# Changes to an antibody Fv against TssJ

The target is TssJ, a type VI secretion system lipoprotein from Myxococcota. The site spans strands and loops, mixing acidic side chains with prolines and other hydrophobic residues.

Target sequence: MRRGFPLWVAAGLTGLMSSACSPTVLPIKEPDNCKFQEVTLHIISSGDTNRAPNGEPRPVQLRVYQLANDVSIHNASFEQVWREETETLGDDLVKGEELPIYPSTRTQLKFERDDKAQHVAAAGLFRTPKGRSWYTVFDLPPAPSEGACGLKGEDGGPPPNPEFYVWIDESRVEDGIEHAEDVPEGRVQAVESQAKAPAKAAPTPGD

Starting Fv: VH: EVQLEESGGGLVTPGGSLRLSCAASGYIYSIPMMSWVRQTPEKRLEWVAFIILKNGRTSYPDTVKGRFTISRDDAKNTLYLQMSSLQSEDTAMYYCTRYYNLSLAYWGRGTTLTVSS VL: QAVVTQESALTTSPGETVTLTCRSSTGPLGEVTLVNWVQEKPDHLFTGLIGAMFSRSAGVPVRFSGSLIGGKAALTITGAQTEDEAIYFCALRRKRQTVFGGGTKLTVL

Predicted structure:
Amino acid sequence: MRRGFPLWVAAGLTGLMSSACSPTVLPIKEPDNCKFQEVTLHIISSGDTNRAPNGEPRPVQLRVYQLANDVSIHNASFEQVWREETETLGDDLVKGEELPIYPSTRTQLKFERDDKAQHVAAAGLFRTPKGRSWYTVFDLPPAPSEGACGLKGEDGGPPPNPEFYVWIDESRVEDGIEHAEDVPEGRVQAVESQAKAPAKAAPTPGD
Amino acid sequence: EVQLEESGGGLVTPGGSLRLSCAASGYIYSIPMMSWVRQTPEKRLEWVAFIILKNGRTSYPDTVKGRFTISRDDAKNTLYLQMSSLQSEDTAMYYCTRYYNLSLAYWGRGTTLTVSS
Amino acid sequence: QAVVTQESALTTSPGETVTLTCRSSTGPLGEVTLVNWVQEKPDHLFTGLIGAMFSRSAGVPVRFSGSLIGGKAALTITGAQTEDEAIYFCALRRKRQTVFGGGTKLTVL
């Protein structure tokens, strides 16, 4: 089902409705409606975000990860993710990017879902991280089958693109659904994704 | 697919208590949110309880706050509504709901509560 | 307390486009307002159609769409069908509170 085009385009043979063979215009749906889901991350921050020792709120660098599995990040310390993200997250890390989040802002980040991704994580590089509150993980819904995307949705449409909400307050990154309607005054922005696959580690000398 | 099945409704006298249950089955993804919604005899829908399963945060309208408690048992995949100090105005069909993404997509069949002398 | 207002009834015909609206007594809605549209069919069969103002739930026919028009939430059925005869509720979620509208009875003749 992942690559249904040959099944539908070449339906000129056995088990067919000969319409595909001869009249042959299958109602091929352009897969871009579902081929790559577009994930939207709505990032909302409080006026208390990432306070410096003098009490002033400061921007926080937010790392946004697409993960194949969430086990590594749940077992990682803050410092391991901060300093050694590629080694720490290993094969779980599919793509990542980093953006600054200013206090009292709303930021919309849109990115293409990688077909290996099963989770989206947001991790704040706080000055004073506490416990495990510096990150949160969202489960992506199952990727749509090609059947659900490749057919006209006469009785049902394709599944919606995933949307998640992130709330940042003090040294916490949380699920932000309770803040989904918040509009900080004059500070709404959309950010173009710069997500990249992790770089491979260089071979160590003496290998 | 998600399926929801309510139970525990019945006839209660004013001031009484009752617990509703909602058995949930099916795949759960993203951050699941669940709620209880009631339809009054006048056919109005009223939200009565909300829970975010990931962090356990709950909320209630003022009309039931302090009398109703939403809770869950993750091992049994079951949602509860504990109701106390019931009044005639609480008479309704009670529905368990579950979100898909940010939509109130899934509803159970409902269970009836009647509060009458 | 916000009051959520919908048309009490609308009539359309198969193949026609119809739009239902939902407004709040507290003022115009914004794009970030969490609006749900829910369909009730006989007997007490409830289905969520739209969430977060715009997002169609999985399996909901593409003829249903959500929009924001002039500060009101709108549910549009493009090419209404006889099975779309139902009661449609909107719900607004703000500050962890949810308020339903009174519902719109849609008749398809």

All structures and binding outcomes here are computed, not measured. Binder residues carry HC (heavy chain) or LC (light chain), and unprefixed residues belong to the target. Numbering is sequential along each chain. The reference is the best design so far, initially the starting Fv.

## Round 1: HC Y29L/M33K, LC L34H/R56Y

In CDR-H1, HC Tyr29 rests on Pro141 and Pro142, and HC Met33 on Ile177. LC Leu34 (CDR-L1) touches Ala180, and LC Arg56 (CDR-L2) grazes Pro160.

With these changes, predicted binding declines sharply. No reliable pose emerges, though placing polar groups at two hydrophobic contacts may contribute.

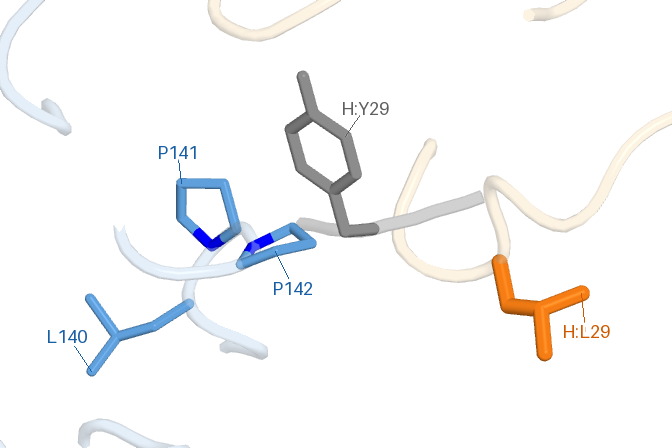
HC Y29L overlaid on the reference pose near Leu140, Pro141 and Pro142, with the old side chain gray, the new orange and target residues blue. Each close-up shows one of several predicted models, with close polar atoms joined by dashes; only those that persist from model to model count as bonds in the text.

## Round 2: LC V32L

LC Val32 in CDR-L1 lies against Arg106 and Glu181.

The modelled effect is favorable, and this becomes the reference. LC Leu32 keeps both partners, the pose shifts, and HC Tyr100 gains a hydrogen bond to the Pro160 backbone. The longer side chain may fit better against the aliphatic stems of these charged residues.

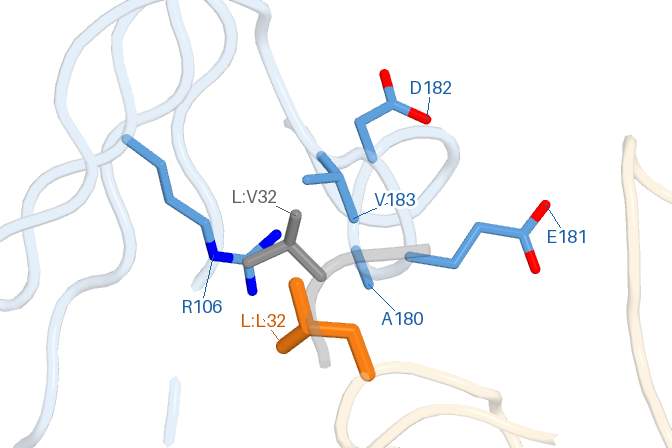
LC V32L near Arg106 and Glu181.

## Round 3: HC I28K/Y100M/L102Y, LC A58F

In CDR-H3, HC Tyr100 packs and hydrogen-bonds at Pro160, while HC Leu102 touches Tyr165 and Ile177. LC Ala58 meets Pro159, and HC Ile28 has no stable partner.

Once these are introduced, the predicted interaction weakens. HC Tyr102 spreads over Glu163, Phe164, Tyr165 and Ile177, but HC Met100 leaves Pro160 and HC Lys54 loses its bond to Thr136. These losses may outweigh the added packing.

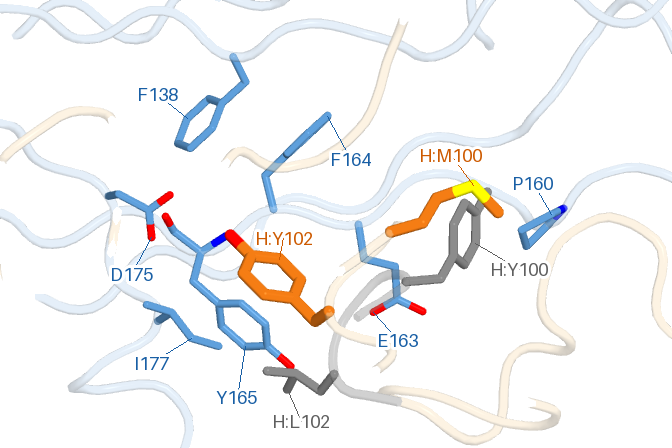
HC Y100M/L102Y near Pro160, Glu163, Tyr165 and Ile177.

## Round 4: HC N101G

HC Asn101 in CDR-H3 hydrogen-bonds to the backbone of Asn161 and Glu163.

This variant is expected to grip far more loosely than the reference. HC Gly101 bonds to Tyr165 through its backbone, but the pose shifts and CDR-H2 loses contacts. Removing the amide probably releases an anchor, and glycine may also loosen the loop.

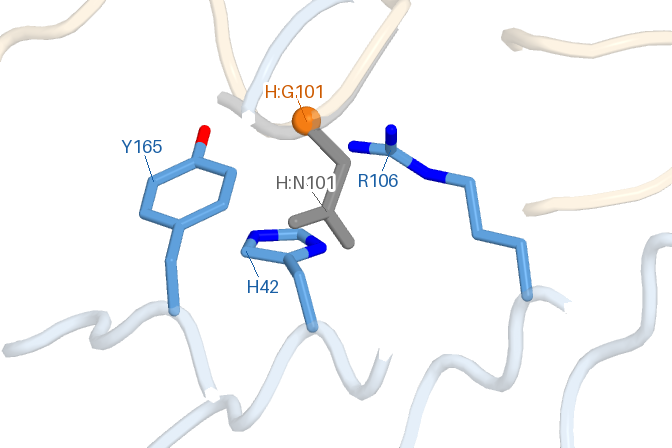
HC N101G near His42, Arg106 and Tyr165, with the old binder overlaid on the new pose.

## Round 5: HC I52K/N55T/L102P, LC R93L

HC Ile52 in CDR-H2 packs against Ile177 and Glu178, and HC Leu102 against Tyr165 and Ile177. HC Asn55 brushes Glu178, while LC Arg93 (CDR-L3) brushes Glu178 and Glu181.

Predicted binding improves, and all four changes carry forward. HC Lys52 forms salt bridges with Glu174 and Glu178 and hydrogen-bonds to the Asp175 backbone. HC Thr55 skims Glu174, while HC Pro102 and LC Leu93 lack stable partners. A positive charge plausibly suits this acidic stretch, although its contribution is not isolated.

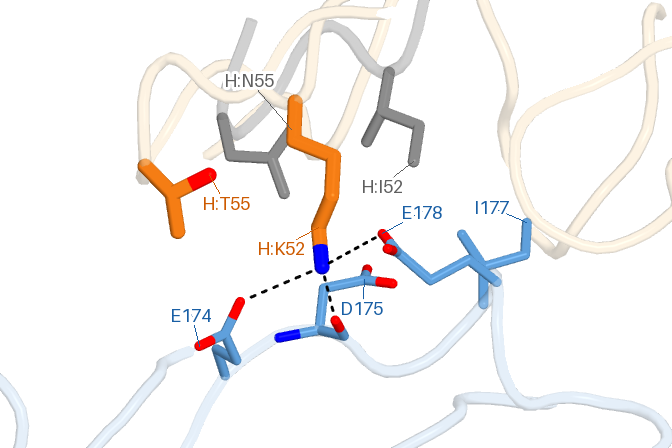
HC I52K/N55T near Glu174, Asp175, Ile177 and Glu178.

## Round 6: HC Y27S/Y29F/S30V, LC S55E

HC Tyr29 now rests on Asp139, which also bonds to the HC Ser30 backbone. HC Tyr27 makes no lasting contact, and LC Ser55 in CDR-L2 grazes Glu163.

The computed effect is strongly unfavorable, leaving no dependable pose. Repulsion between LC Glu55 and Glu163 is one possible cause, and a disturbed CDR-H1 is another.

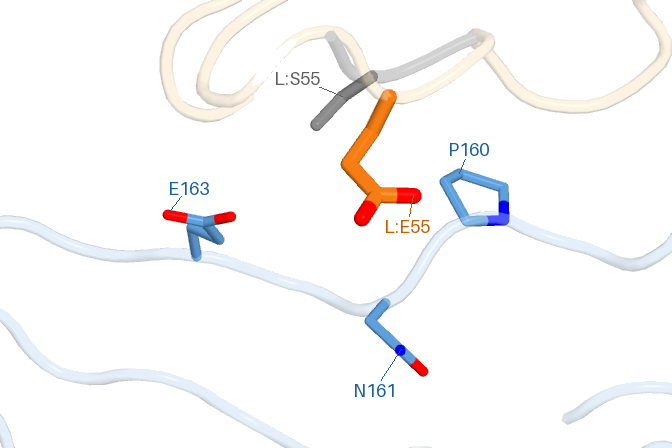
LC S55E near Pro160, Asn161 and Glu163.

## Round 7: HC Y29D/S30H, LC R56D

HC Tyr29 and HC Ser30 both engage Asp139, while LC Arg56 lightly touches Pro158 and Pro160.

The modelled interaction weakens greatly. The Fv adopts a different pose, where neither new aspartate finds a partner and HC His30 only skims Asp139. Added negative charge probably suits this acidic surface poorly.

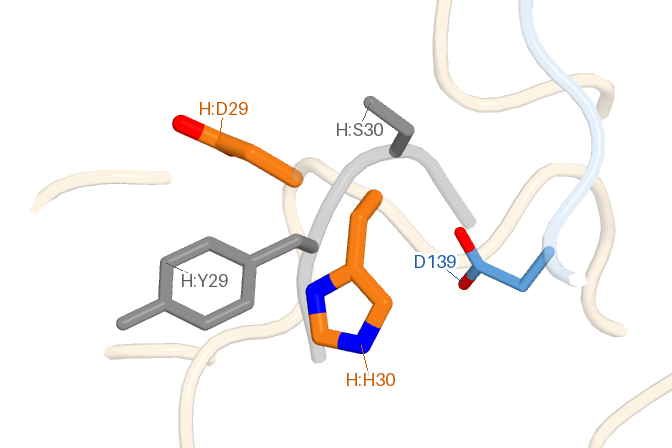
HC Y29D/S30H near Asp139, with the old binder overlaid on the new pose.

## Round 8: HC N101D, LC L34K/S57H

HC Asn101 contacts Pro162 and bonds to the Glu163 backbone. LC Leu34 sits on Tyr165, Ile177 and Ala180, and LC Ser57 brushes Pro160.

The predicted grip is much looser, with no credible pose. Aspartate lacks asparagine's side-chain hydrogen-bond donor, and lysine brings charge to a hydrophobic patch, so either could be responsible.

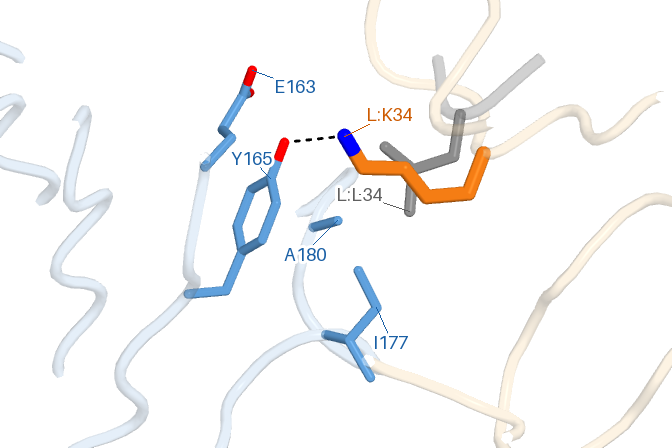
LC L34K near Glu163, Tyr165, Ile177 and Ala180.

## Round 9: HC I31T, LC S55N/T98W

LC Ser55 just reaches Glu163. HC Ile31 (CDR-H1) and LC Thr98 (CDR-L3) have no regular partners.

Computed binding improves, giving a new reference. LC Asn55 hydrogen-bonds to Glu163, while the other two positions stay uninvolved. As the pose shifts, HC Pro32 and HC Lys52 settle on Ile177, and the lysine gains a salt bridge to Asp175. The neutral donor likely suits Glu163, but indirect effects of the other changes remain possible.

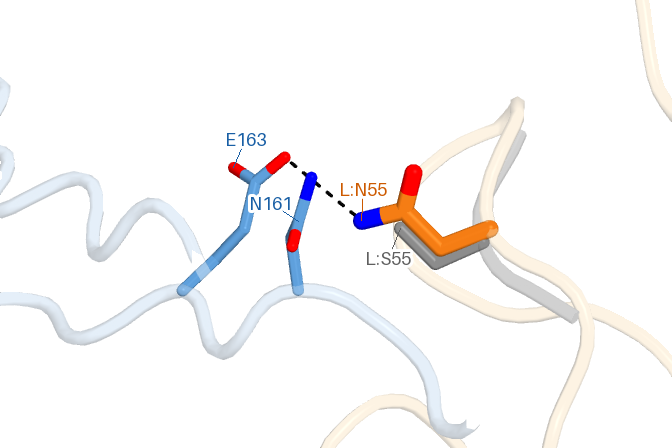
LC S55N near Asn161 and Glu163.

## Round 10: HC F50T, LC L34S/R94D

HC Phe50 in CDR-H2 grazes Glu178. LC Leu34 covers Tyr165, Ile177 and Ala180, and LC Arg94 in CDR-L3 forms a salt bridge with Glu181.

The predicted effect is heavily unfavorable, and no convincing pose appears. Serine probably leaves the hydrophobic patch uncovered, while aspartate could repel Glu181.

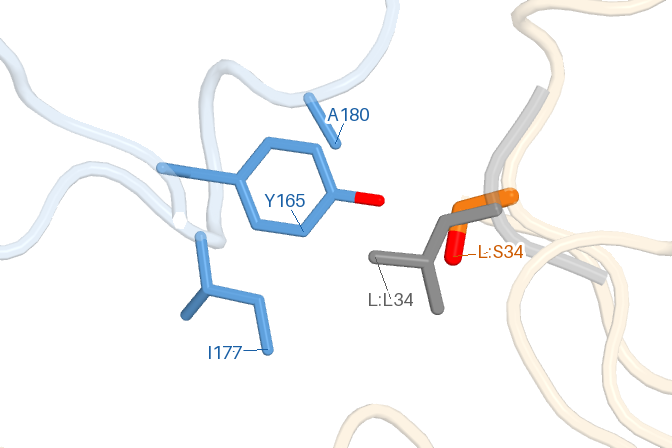
LC L34S overlaid on the reference pose near Tyr165, Ile177 and Ala180.

## Round 11: HC Y29H

HC Tyr29 lies against Pro142 in the current reference.

The modelled interaction persists essentially unaltered, so the reference stays. HC His29 only brushes Asp139, and the shifted pose brings LC Ser65 against target Ile28. The tyrosine's proline contact therefore seems dispensable here.

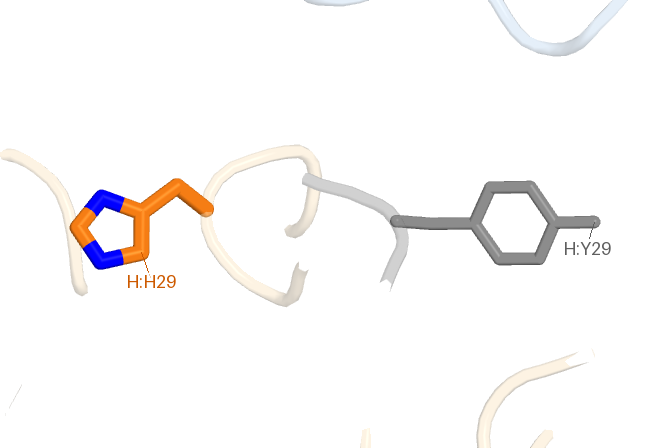
HC Y29H, with the old binder overlaid on the new pose and no target residue close enough to draw.

## Round 12: HC Y99L

HC Tyr99 in CDR-H3 packs against Ile177.

The variant is expected to hold TssJ more loosely. HC Leu99 still reaches Ile177, but HC Lys52 loses its Asp175 salt bridge and HC Asn101 its bond to the Glu163 backbone. The tyrosine may help position these neighbors.

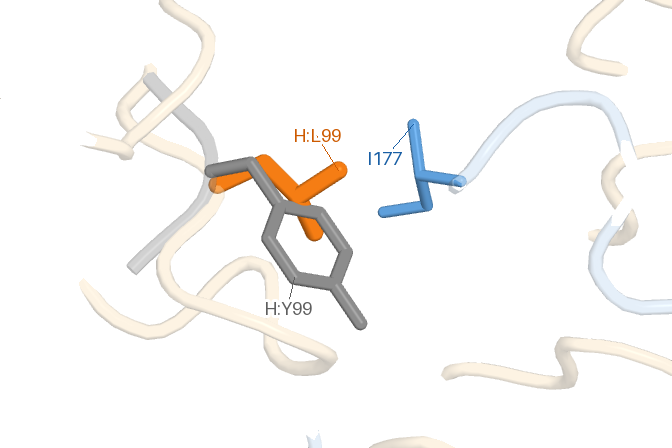
HC Y99L beside Ile177.

## Round 13: HC Y99W/P102L, LC R96N

HC Tyr99 touches Ile177, HC Pro102 touches Pro160, and LC Arg96 in CDR-L3 lies along Glu178.

Predicted binding declines. HC Leu102 reaches Glu163, Tyr165 and Ile177, but HC Trp99 loses steady contact and LC Asn96 merely grazes Glu178. HC Pro32 and HC Lys52 also leave Ile177, suggesting that the original packing around it fits better.

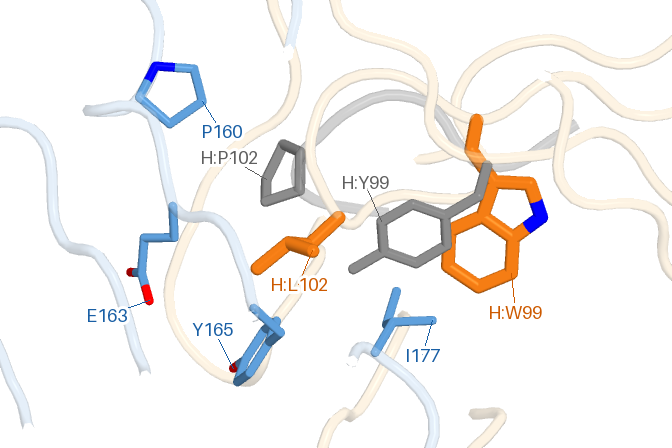
HC Y99W/P102L near Pro160, Glu163, Tyr165 and Ile177.

## Round 14: HC Y100F, LC L34I/R94V/R96K

HC Tyr100 skims Pro141 and Pro142, and LC Leu34 covers its hydrophobic patch. LC Arg94 pairs with Glu181, and LC Arg96 rests on Glu178.

The computed effect is unfavorable. LC Ile34 retains the patch, but HC Phe100 and LC Val94 have no partners, and LC Lys96 makes only glancing contacts. Losing the Glu181 salt bridge is a plausible contributor.

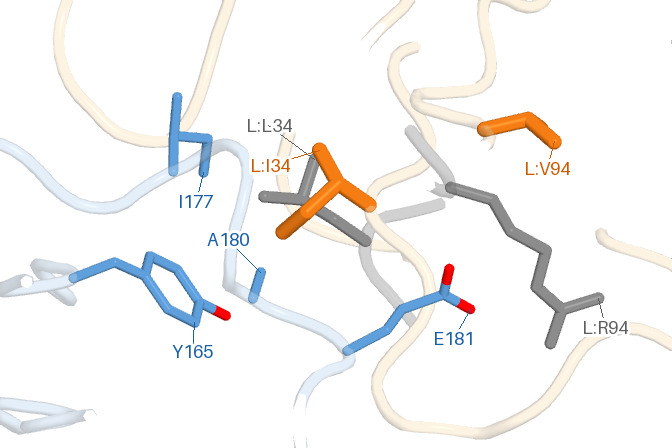
LC L34I/R94V near Tyr165, Ile177, Ala180 and Glu181.

## Round 15: HC P32K, LC T33R/L34M

HC Pro32 in CDR-H1 sits on Ile177. In CDR-L1, LC Thr33 hydrogen-bonds to Glu181, and LC Leu34 covers Tyr165, Ile177 and Ala180.

The predicted interaction weakens markedly. LC Met34 keeps the patch and LC Arg33 gains a salt bridge to Glu181. However, HC Lys32 leaves Ile177, and HC Lys52 loses Ile177 and its Asp175 salt bridge while pairing with Glu174. The added charges apparently do not compensate for disrupted packing.

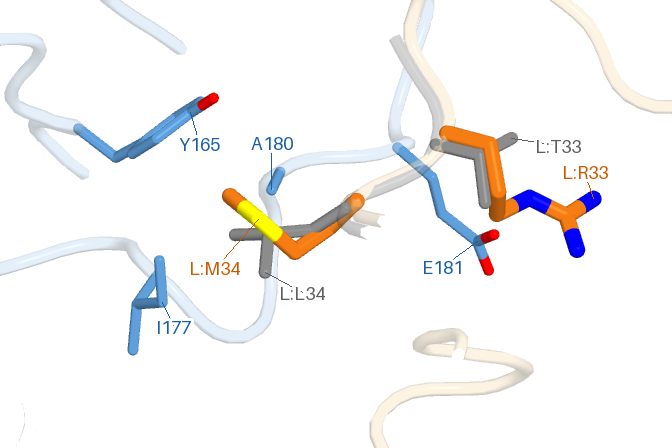
LC T33R/L34M near Tyr165, Ile177, Ala180 and Glu181.

## The best design

The round 9 design is best overall, with a confidently modelled interface and predicted binding far better than the start. It carries HC I31T/I52K/N55T/L102P and LC V32L/S55N/R93L/T98W.

Final Fv: VH: EVQLEESGGGLVTPGGSLRLSCAASGYIYSTPMMSWVRQTPEKRLEWVAFIKLKTGRTSYPDTVKGRFTISRDDAKNTLYLQMSSLQSEDTAMYYCTRYYNPSLAYWGRGTTLTVSS VL: QAVVTQESALTTSPGETVTLTCRSSTGPLGELTLVNWVQEKPDHLFTGLIGAMFNRSAGVPVRFSGSLIGGKAALTITGAQTEDEAIYFCALLRKRQWVFGGGTKLTVL

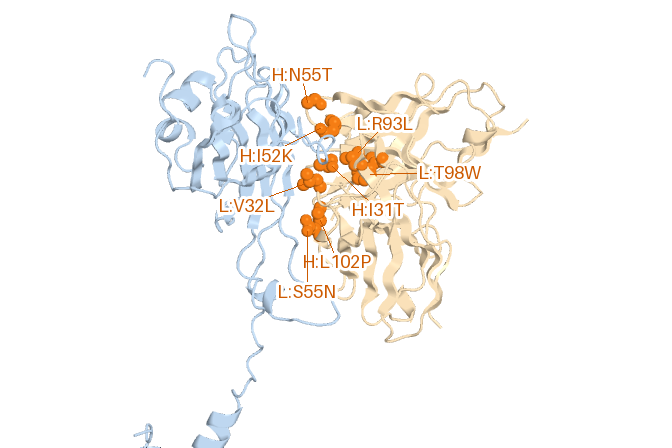
The whole final complex, with TssJ pale blue, the Fv pale orange and side chains that differ from the start as orange spheres.

## What TssJ wants from a binder

The predictions favor hydrophobic cover around Ile177, supplied by HC Pro32, HC Tyr99 and LC Leu93, with LC Leu34 extending over Tyr165 and Ala180. The surrounding acids suit well-placed positive charges: HC Lys52 at Asp175 and Glu178, HC Arg57 at Glu174, and LC Arg94 at Glu181. Neutral amides at HC 101 and LC 55 serve the backbone and side chain of Glu163, respectively.

Single changes support leucine over valine at LC 32, asparagine over glycine at HC 101, and tyrosine over leucine at HC 99, while HC 29 tolerates histidine. The other preferences are less certain because they rest on modelled contacts and grouped changes. They argue against new acidic residues facing this site, polar or charged side chains on its hydrophobic patch, and extra contacts gained at the expense of the packing around Ile177.